Student: The target is a single-stranded DNA-binding protein from Gemmatimonadota: MSRCLNKATLIGYLGADPEIRTISSGARVAQFSVGTTRRWEGRDGTPREKTQWHRVLVWDTLPATFGLVEKYLRKGDRVYVEGEIDYRSYETDPGDTRWTTEIKASEVLGAGNAAERDGERPRSTGRQPQAPAQEQVPALPL

The binder is a nanobody, starting as: QVQLVETGGGLVQPGGSLRLSCTASGFIDDDGIMTWYRQAPGKQRELVAVIFVRNDRANYTDSVRGRFTISRDNTKNMVYLQMNSLKPEDTAVYYCNVFDNSSWGQGTQVTVSS

Predicted structure:
Amino acid sequence: MSRCLNKATLIGYLGADPEIRTISSGARVAQFSVGTTRRWEGRDGTPREKTQWHRVLVWDTLPATFGLVEKYLRKGDRVYVEGEIDYRSYETDPGDTRWTTEIKASEVLGAGNAAERDGERPRSTGRQPQAPAQEQVPALPL
Amino acid sequence: QVQLVETGGGLVQPGGSLRLSCTASGFIDDDGIMTWYRQAPGKQRELVAVIFVRNDRANYTDSVRGRFTISRDNTKNMVYLQMNSLKPEDTAVYYCNVFDNSSWGQGTQVTVSS
């Protein structure tokens, strides 16, 4: 079937600095999590919110995007991500299979894209970008 | 908090063009993201376009890519959406915002109808 669509779009905050890894084939991948927060009013009128974390992968087959992530993206940055959804499993212990959902990015945009002067200007004037709290997320095997 | 006022909507024939304007009042971070969304009757609000304040990099949802252009005027704290080659499925109330701002404007109605 050549007519499938697999697409995700995220706008959010990085939860930690991207992790760069080299796999056995020599390919390089950048991994990071994007936090998205949904806010609503509960049935009782109480403000509610939920933060979800999305694991994003950028492969060096997209060298401009990979370079942006490697050089400029840092914890707390606002980011736009577009990519495809991928489901992957791995084992933590014998018989203990875990599943993860990952976004294989095709586009990543941030405030420090290639048009910005490196090292001359801080990312935010007057304050850090506001990011929701995130638990430590270990690097997943590739 | 940032307050938004959207203008420029109207009734247009298929294939026509409109330019939406958004005035933002309040503080916008240097590394902020300004956005356009739309909401058709009975549907959820959906992202249309984004623009980064620092470098004017932009992106679009697939259904409008190549037809819509987001831009901004920092001296006036304004964001624009140029909409060309309009289709009936573009009919919606259009809203602008700044990422992570909790307040919304009234929106501006765009109706594409023969």

Where do they meet?

Tutor: On target strands where Ile11, Tyr13, Tyr80 and Leu109 offer a hydrophobic surface, with positively charged Lys7 and Arg78 nearby. Numbering is sequential along each chain, not by an antibody scheme. All structures and outcomes here are computed predictions, untested by experiment.

Student: Round one puts glutamine in place of the binder's Val50, in CDR2. Would it outcompete the starting design, our baseline?

Tutor: No, it is predicted to lose heavily. Valine rests against target Tyr80, and the variant has no reliable placement. A polar amide probably suits that aromatic contact poorly.

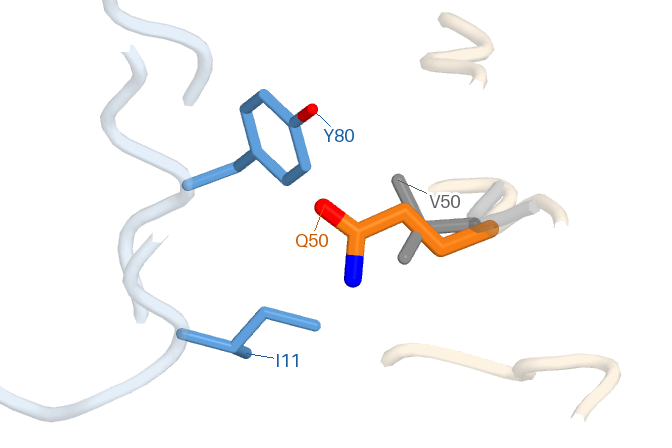
Glutamine (orange) in place of Val50 (gray), overlaid on the baseline pose, with target Ile11 and Tyr80 (blue). Dashes in these pictures mark polar contacts in a single prediction; the text follows the consensus of the predictions, so the two can differ.

Student: Does leucine in place of Phe99, in CDR3, make a weaker binder?

Tutor: Yes, weaker in the prediction. The ring covers target Ile11, Gly12 and Tyr13, while leucine leaves the pose uncertain. Glycine's lack of a side chain may leave room best filled by a flat ring.

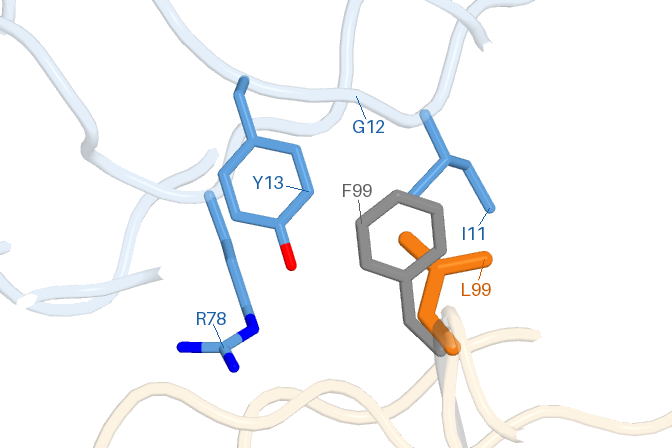
Leucine in place of Phe99, overlaid near target Ile11, Gly12 and Tyr13.

Student: Any binding penalty from tyrosine in place of Arg54, in CDR2?

Tutor: Yes, a predicted penalty. Arginine lies against Ala111 in a target loop. Tyrosine yields no dependable pose, perhaps because its rigid ring adapts less readily.

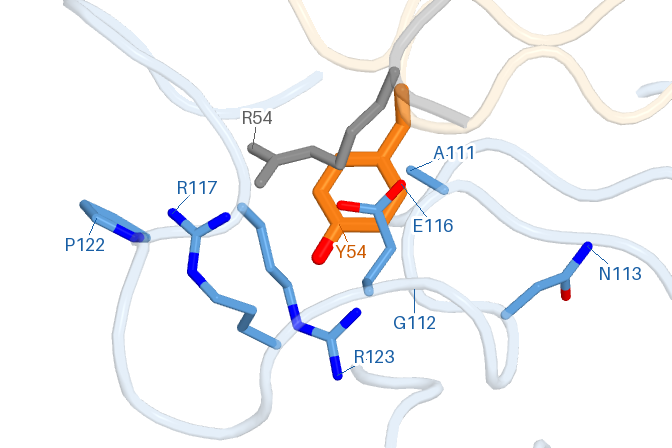
Tyrosine in place of Arg54, overlaid near target Ala111, Glu116 and Arg117.

Student: Would lysine in place of Arg54 outcompete the baseline?

Tutor: No, it is expected to lose, and its docking is uncertain. Lysine keeps the charge, so arginine's reach or shape beside target Ala111 seems to matter.

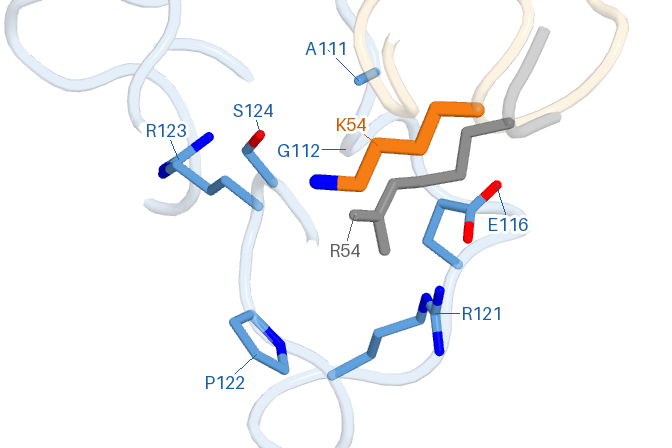
Lysine in place of Arg54, overlaid near target Ala111, Glu116 and Arg121.

Student: Does proline in place of Ala58, in CDR2, weaken binding?

Tutor: Yes, as modelled. Alanine only grazes target Leu109, and the variant's pose is unresolved. Contacts explain little; proline may strain the backbone.

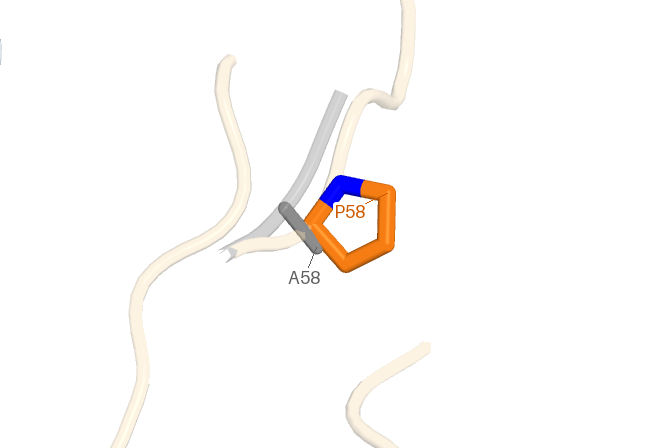
Proline in place of Ala58, overlaid with no target residue close enough to draw.

Student: Any penalty from valine in place of Phe99?

Tutor: Yes, predicted binding falls, with no trustworthy pose. Like leucine, valine is hydrophobic but probably cannot match the ring's coverage of target Ile11, Gly12 and Tyr13.

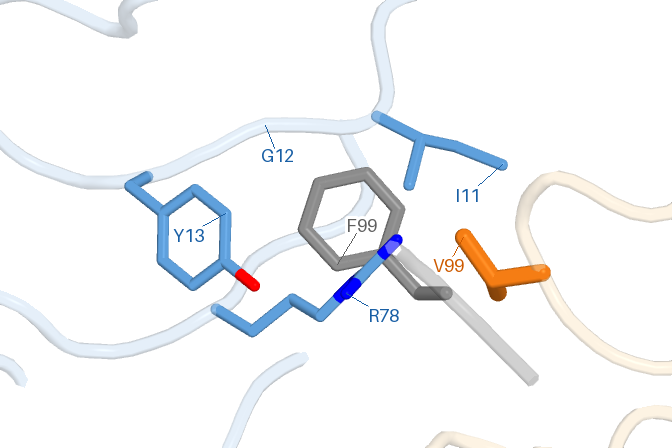
Valine in place of Phe99, with target Ile11, Gly12 and Tyr13.

Student: Would serine in place of Gly32, in CDR1, outcompete the baseline?

Tutor: Yes, by a wide predicted margin, and it becomes the new baseline. Both residues merely brush target Arg78, so contacts don't explain the gain. Serine is less flexible and may steady the loop.

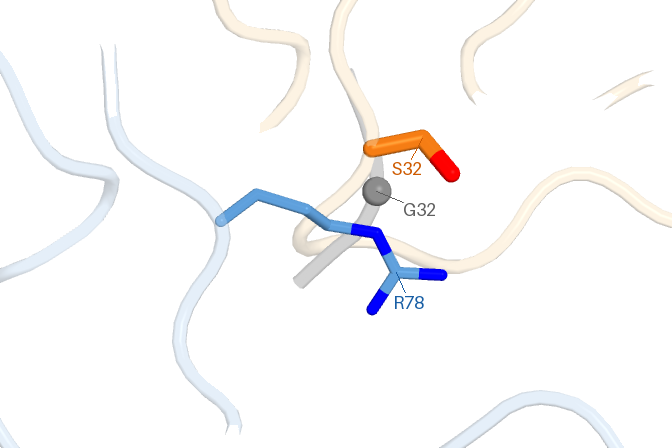
Serine in place of Gly32, with target Arg78.

Student: Does leucine in place of Asn59, in CDR2, make a weaker binder?

Tutor: Yes, much weaker by prediction. Asparagine sits against target Tyr80; with leucine, no convincing pose emerges. This spot, near target Glu82, may need a polar group.

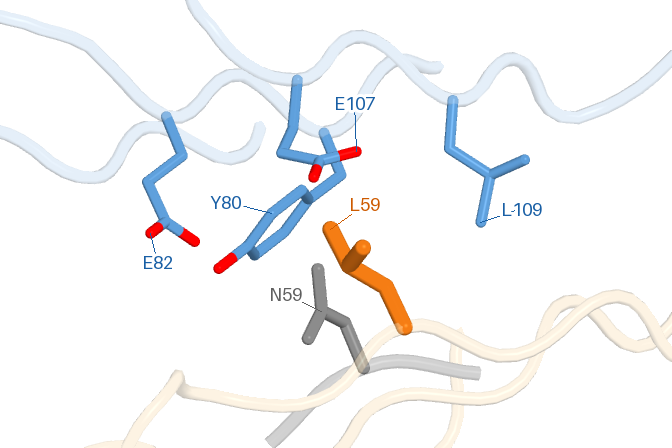
Leucine in place of Asn59, with target Tyr80, Glu82 and Leu109.

Student: Any penalty from tyrosine in place of Asp100, in CDR3?

Tutor: Yes, a large computed one. Aspartate touches target Tyr13 and forms a salt bridge with target Arg39. The variant cannot be placed reliably; added bulk or lost charge could be responsible.

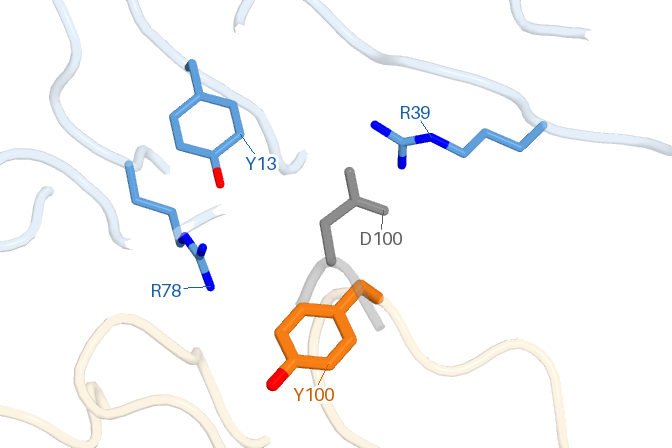
Tyrosine in place of Asp100, with target Tyr13 and Arg39.

Student: Would methionine in place of Val50 outcompete the baseline?

Tutor: No, it is predicted to lose badly, with no clear pose. Methionine is nonpolar but long like glutamine, suggesting that the space against target Tyr80 needs something compact.

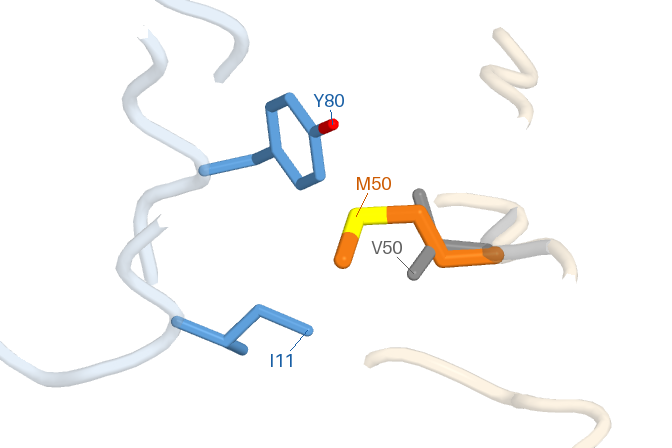
Methionine in place of Val50, overlaid near target Ile11 and Tyr80.

Student: Does phenylalanine in place of Asp100 weaken binding?

Tutor: Yes, greatly in the prediction, and the pose is doubtful. Like tyrosine, it cannot form a salt bridge with target Arg39 and may crowd target Tyr13.

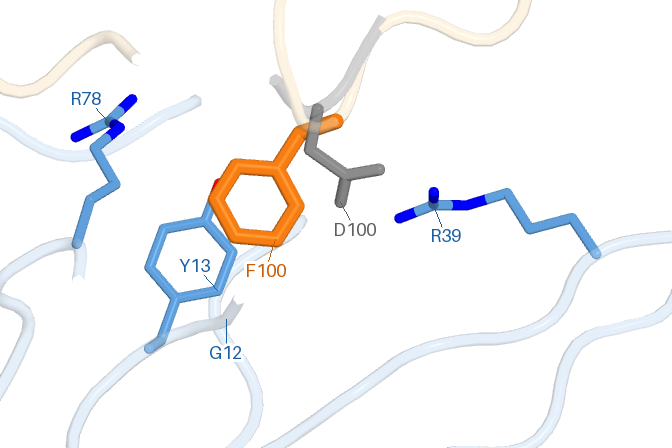
Phenylalanine in place of Asp100, overlaid near target Tyr13 and Arg39.

Student: Any penalty from glutamate in place of Asp100?

Tutor: Yes, a steep predicted penalty, with no settled pose. The charge survives, but all three replacements are larger than aspartate, so its short reach beside target Tyr13 probably matters.

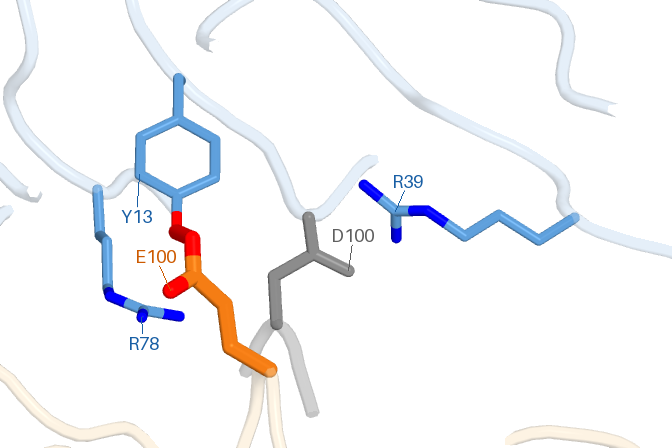
Glutamate in place of Asp100, with target Tyr13 and Arg39.

Student: Would glutamine in place of Asp29, in CDR1, outcompete the baseline?

Tutor: No, it is expected to lose. Aspartate's salt bridge with target Arg78 gives way to a glancing touch. Binder Asp31 picks up a bridge to that arginine, and a like-charge encounter between binder Arg65 and target Lys7 disappears, but these apparently fail to compensate.

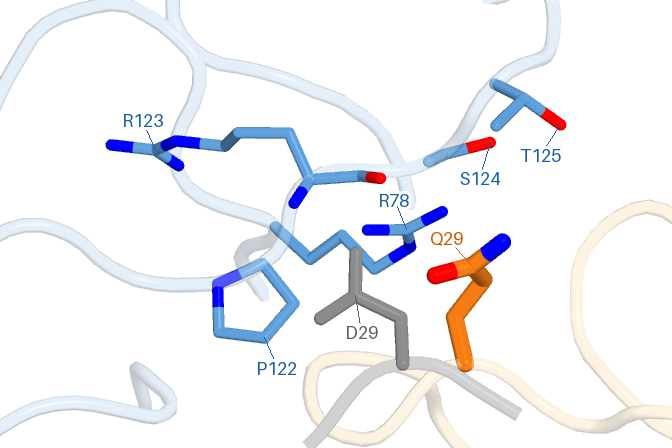
Glutamine in place of Asp29, with target Arg78 and Arg123.

Student: Does isoleucine in place of Phe52, in CDR2, make a weaker binder?

Tutor: No, a stronger one by prediction, and the mutation joins Ser32 in the baseline. Phenylalanine contacts target Val79, Tyr80, Leu109 and Gly110; isoleucine nestles against target Leu109, Gly110 and Ala111.

The smaller side chain may let its neighbours settle closer: binder Ile33 now meets target Val79, binder Arg57 meets target Leu109, and binder Asn59 hydrogen-bonds to target Tyr80. The gain comes even though binder Asp100 loses its bridge to target Arg39.

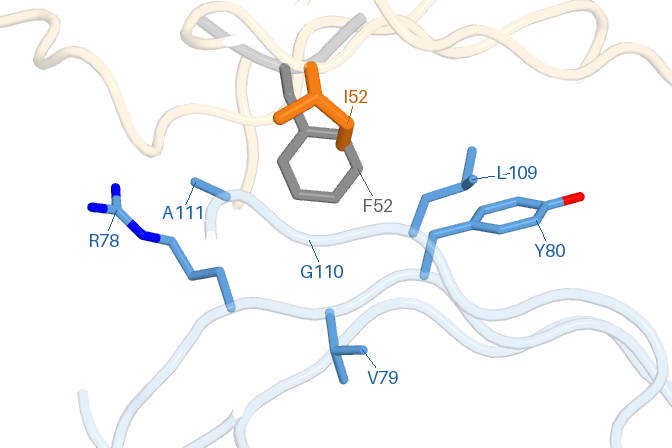
Isoleucine in place of Phe52, with target Tyr80, Leu109, Gly110 and Ala111.

Student: Any penalty from glycine in place of Asp56, in CDR2?

Tutor: None predicted, and no bonus either. Neither residue keeps a lasting contact with the target, and the baseline retains aspartate.

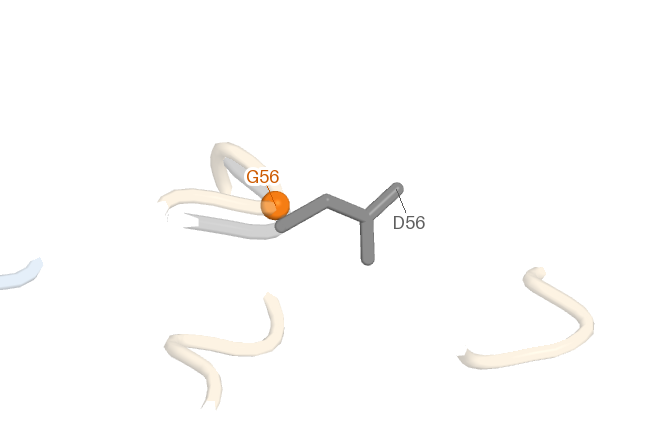
Glycine in place of Asp56, with no target residue close enough to draw.

Student: Would arginine in place of Phe27, in CDR1, outcompete the baseline?

Tutor: Plausibly not; the predictions look evenly matched. Neither side chain engages the target consistently, which may explain the tolerance. Phenylalanine stays.

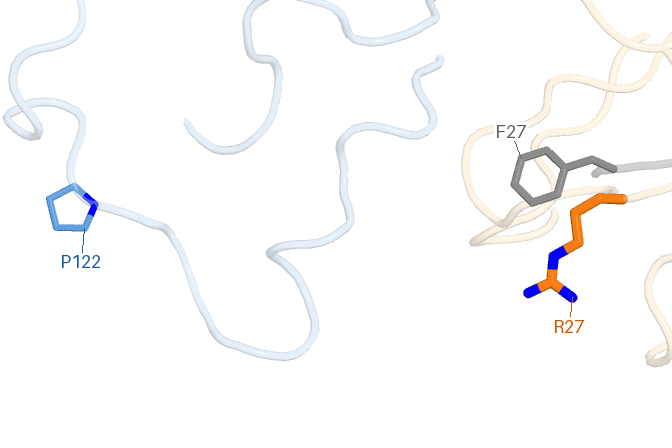
Arginine in place of Phe27, with target Pro122.

Student: Does leucine in place of Ile52 weaken binding?

Tutor: Yes, predicted binding is far weaker. Leucine keeps target Leu109 but loses Gly110 and Ala111. Binder Arg54 also leaves target Ala111, and binder Asn55 and Asn59 lose their hydrogen bonds to the target's Gly110 backbone and Tyr80, respectively. The two side chains are the same size, so isoleucine's branching next to the backbone probably supports the fit.

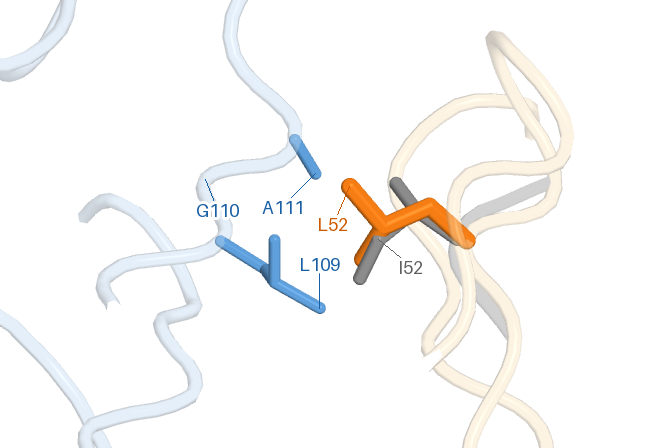
Leucine in place of Ile52, with target Leu109, Gly110 and Ala111.

Student: Any penalty from lysine in place of Ser32?

Tutor: Yes, a large predicted one, with no credible pose. Serine just skims target Arg78, whereas a long, positive lysine could repel it or crowd the binder's own loop.

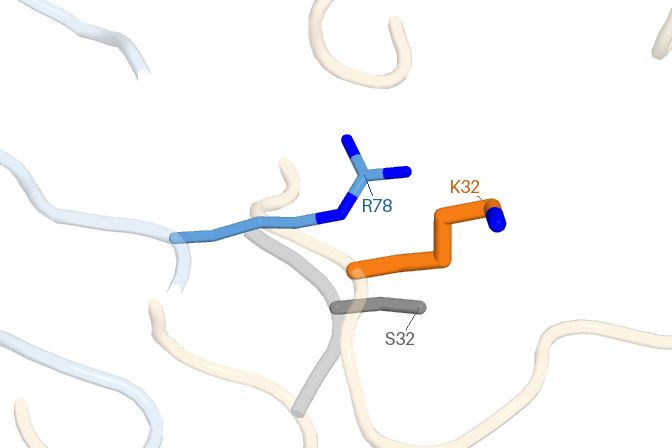
Lysine in place of Ser32, with target Arg78.

Student: Which design comes out best overall?

Tutor: The one with serine in place of Gly32 and isoleucine in place of Phe52: QVQLVETGGGLVQPGGSLRLSCTASGFIDDDSIMTWYRQAPGKQRELVAVIIVRNDRANYTDSVRGRFTISRDNTKNMVYLQMNSLKPEDTAVYYCNVFDNSSWGQGTQVTVSS

It is predicted to bind far better than the start, though confidence in its modelled interface is moderate.

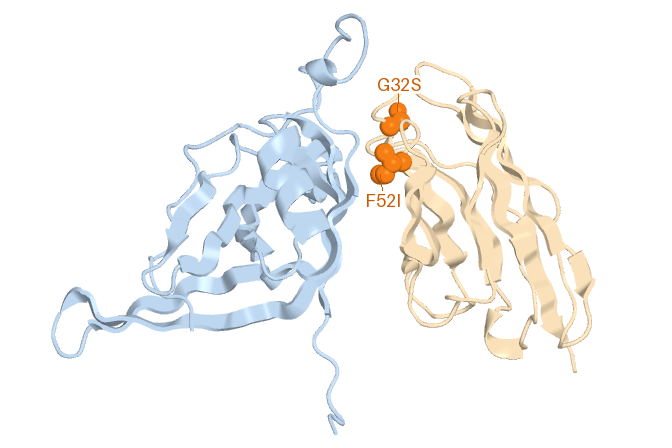
The final complex, with the target pale blue, the binder pale orange, and binder Ser32 and Ile52 as orange spheres.

Student: What does this target want from a binder?

Tutor: The predictions favor closely fitted hydrophobic side chains over the strands: compact Val50 on target Tyr80, branched Ile52 on target Leu109 through Ala111, and aromatic Phe99 across target Ile11 through Tyr13.

Around these, they favor short polar residues: Asp29 pairing with target Arg78, Asn59 hydrogen-bonding to target Tyr80 and Glu82, and Asp100 to target Tyr13. They also prefer a small serine at binder position 32 and arginine at 54.

They argue against longer side chains at binder positions 50 and 100, removing the charge at 29 or the ring at 99, and placing lysine at 32, proline at 58 or leucine at 59. Even conservative swaps at 52, 54 and 100 carry predicted costs, so shape appears to count alongside chemical class.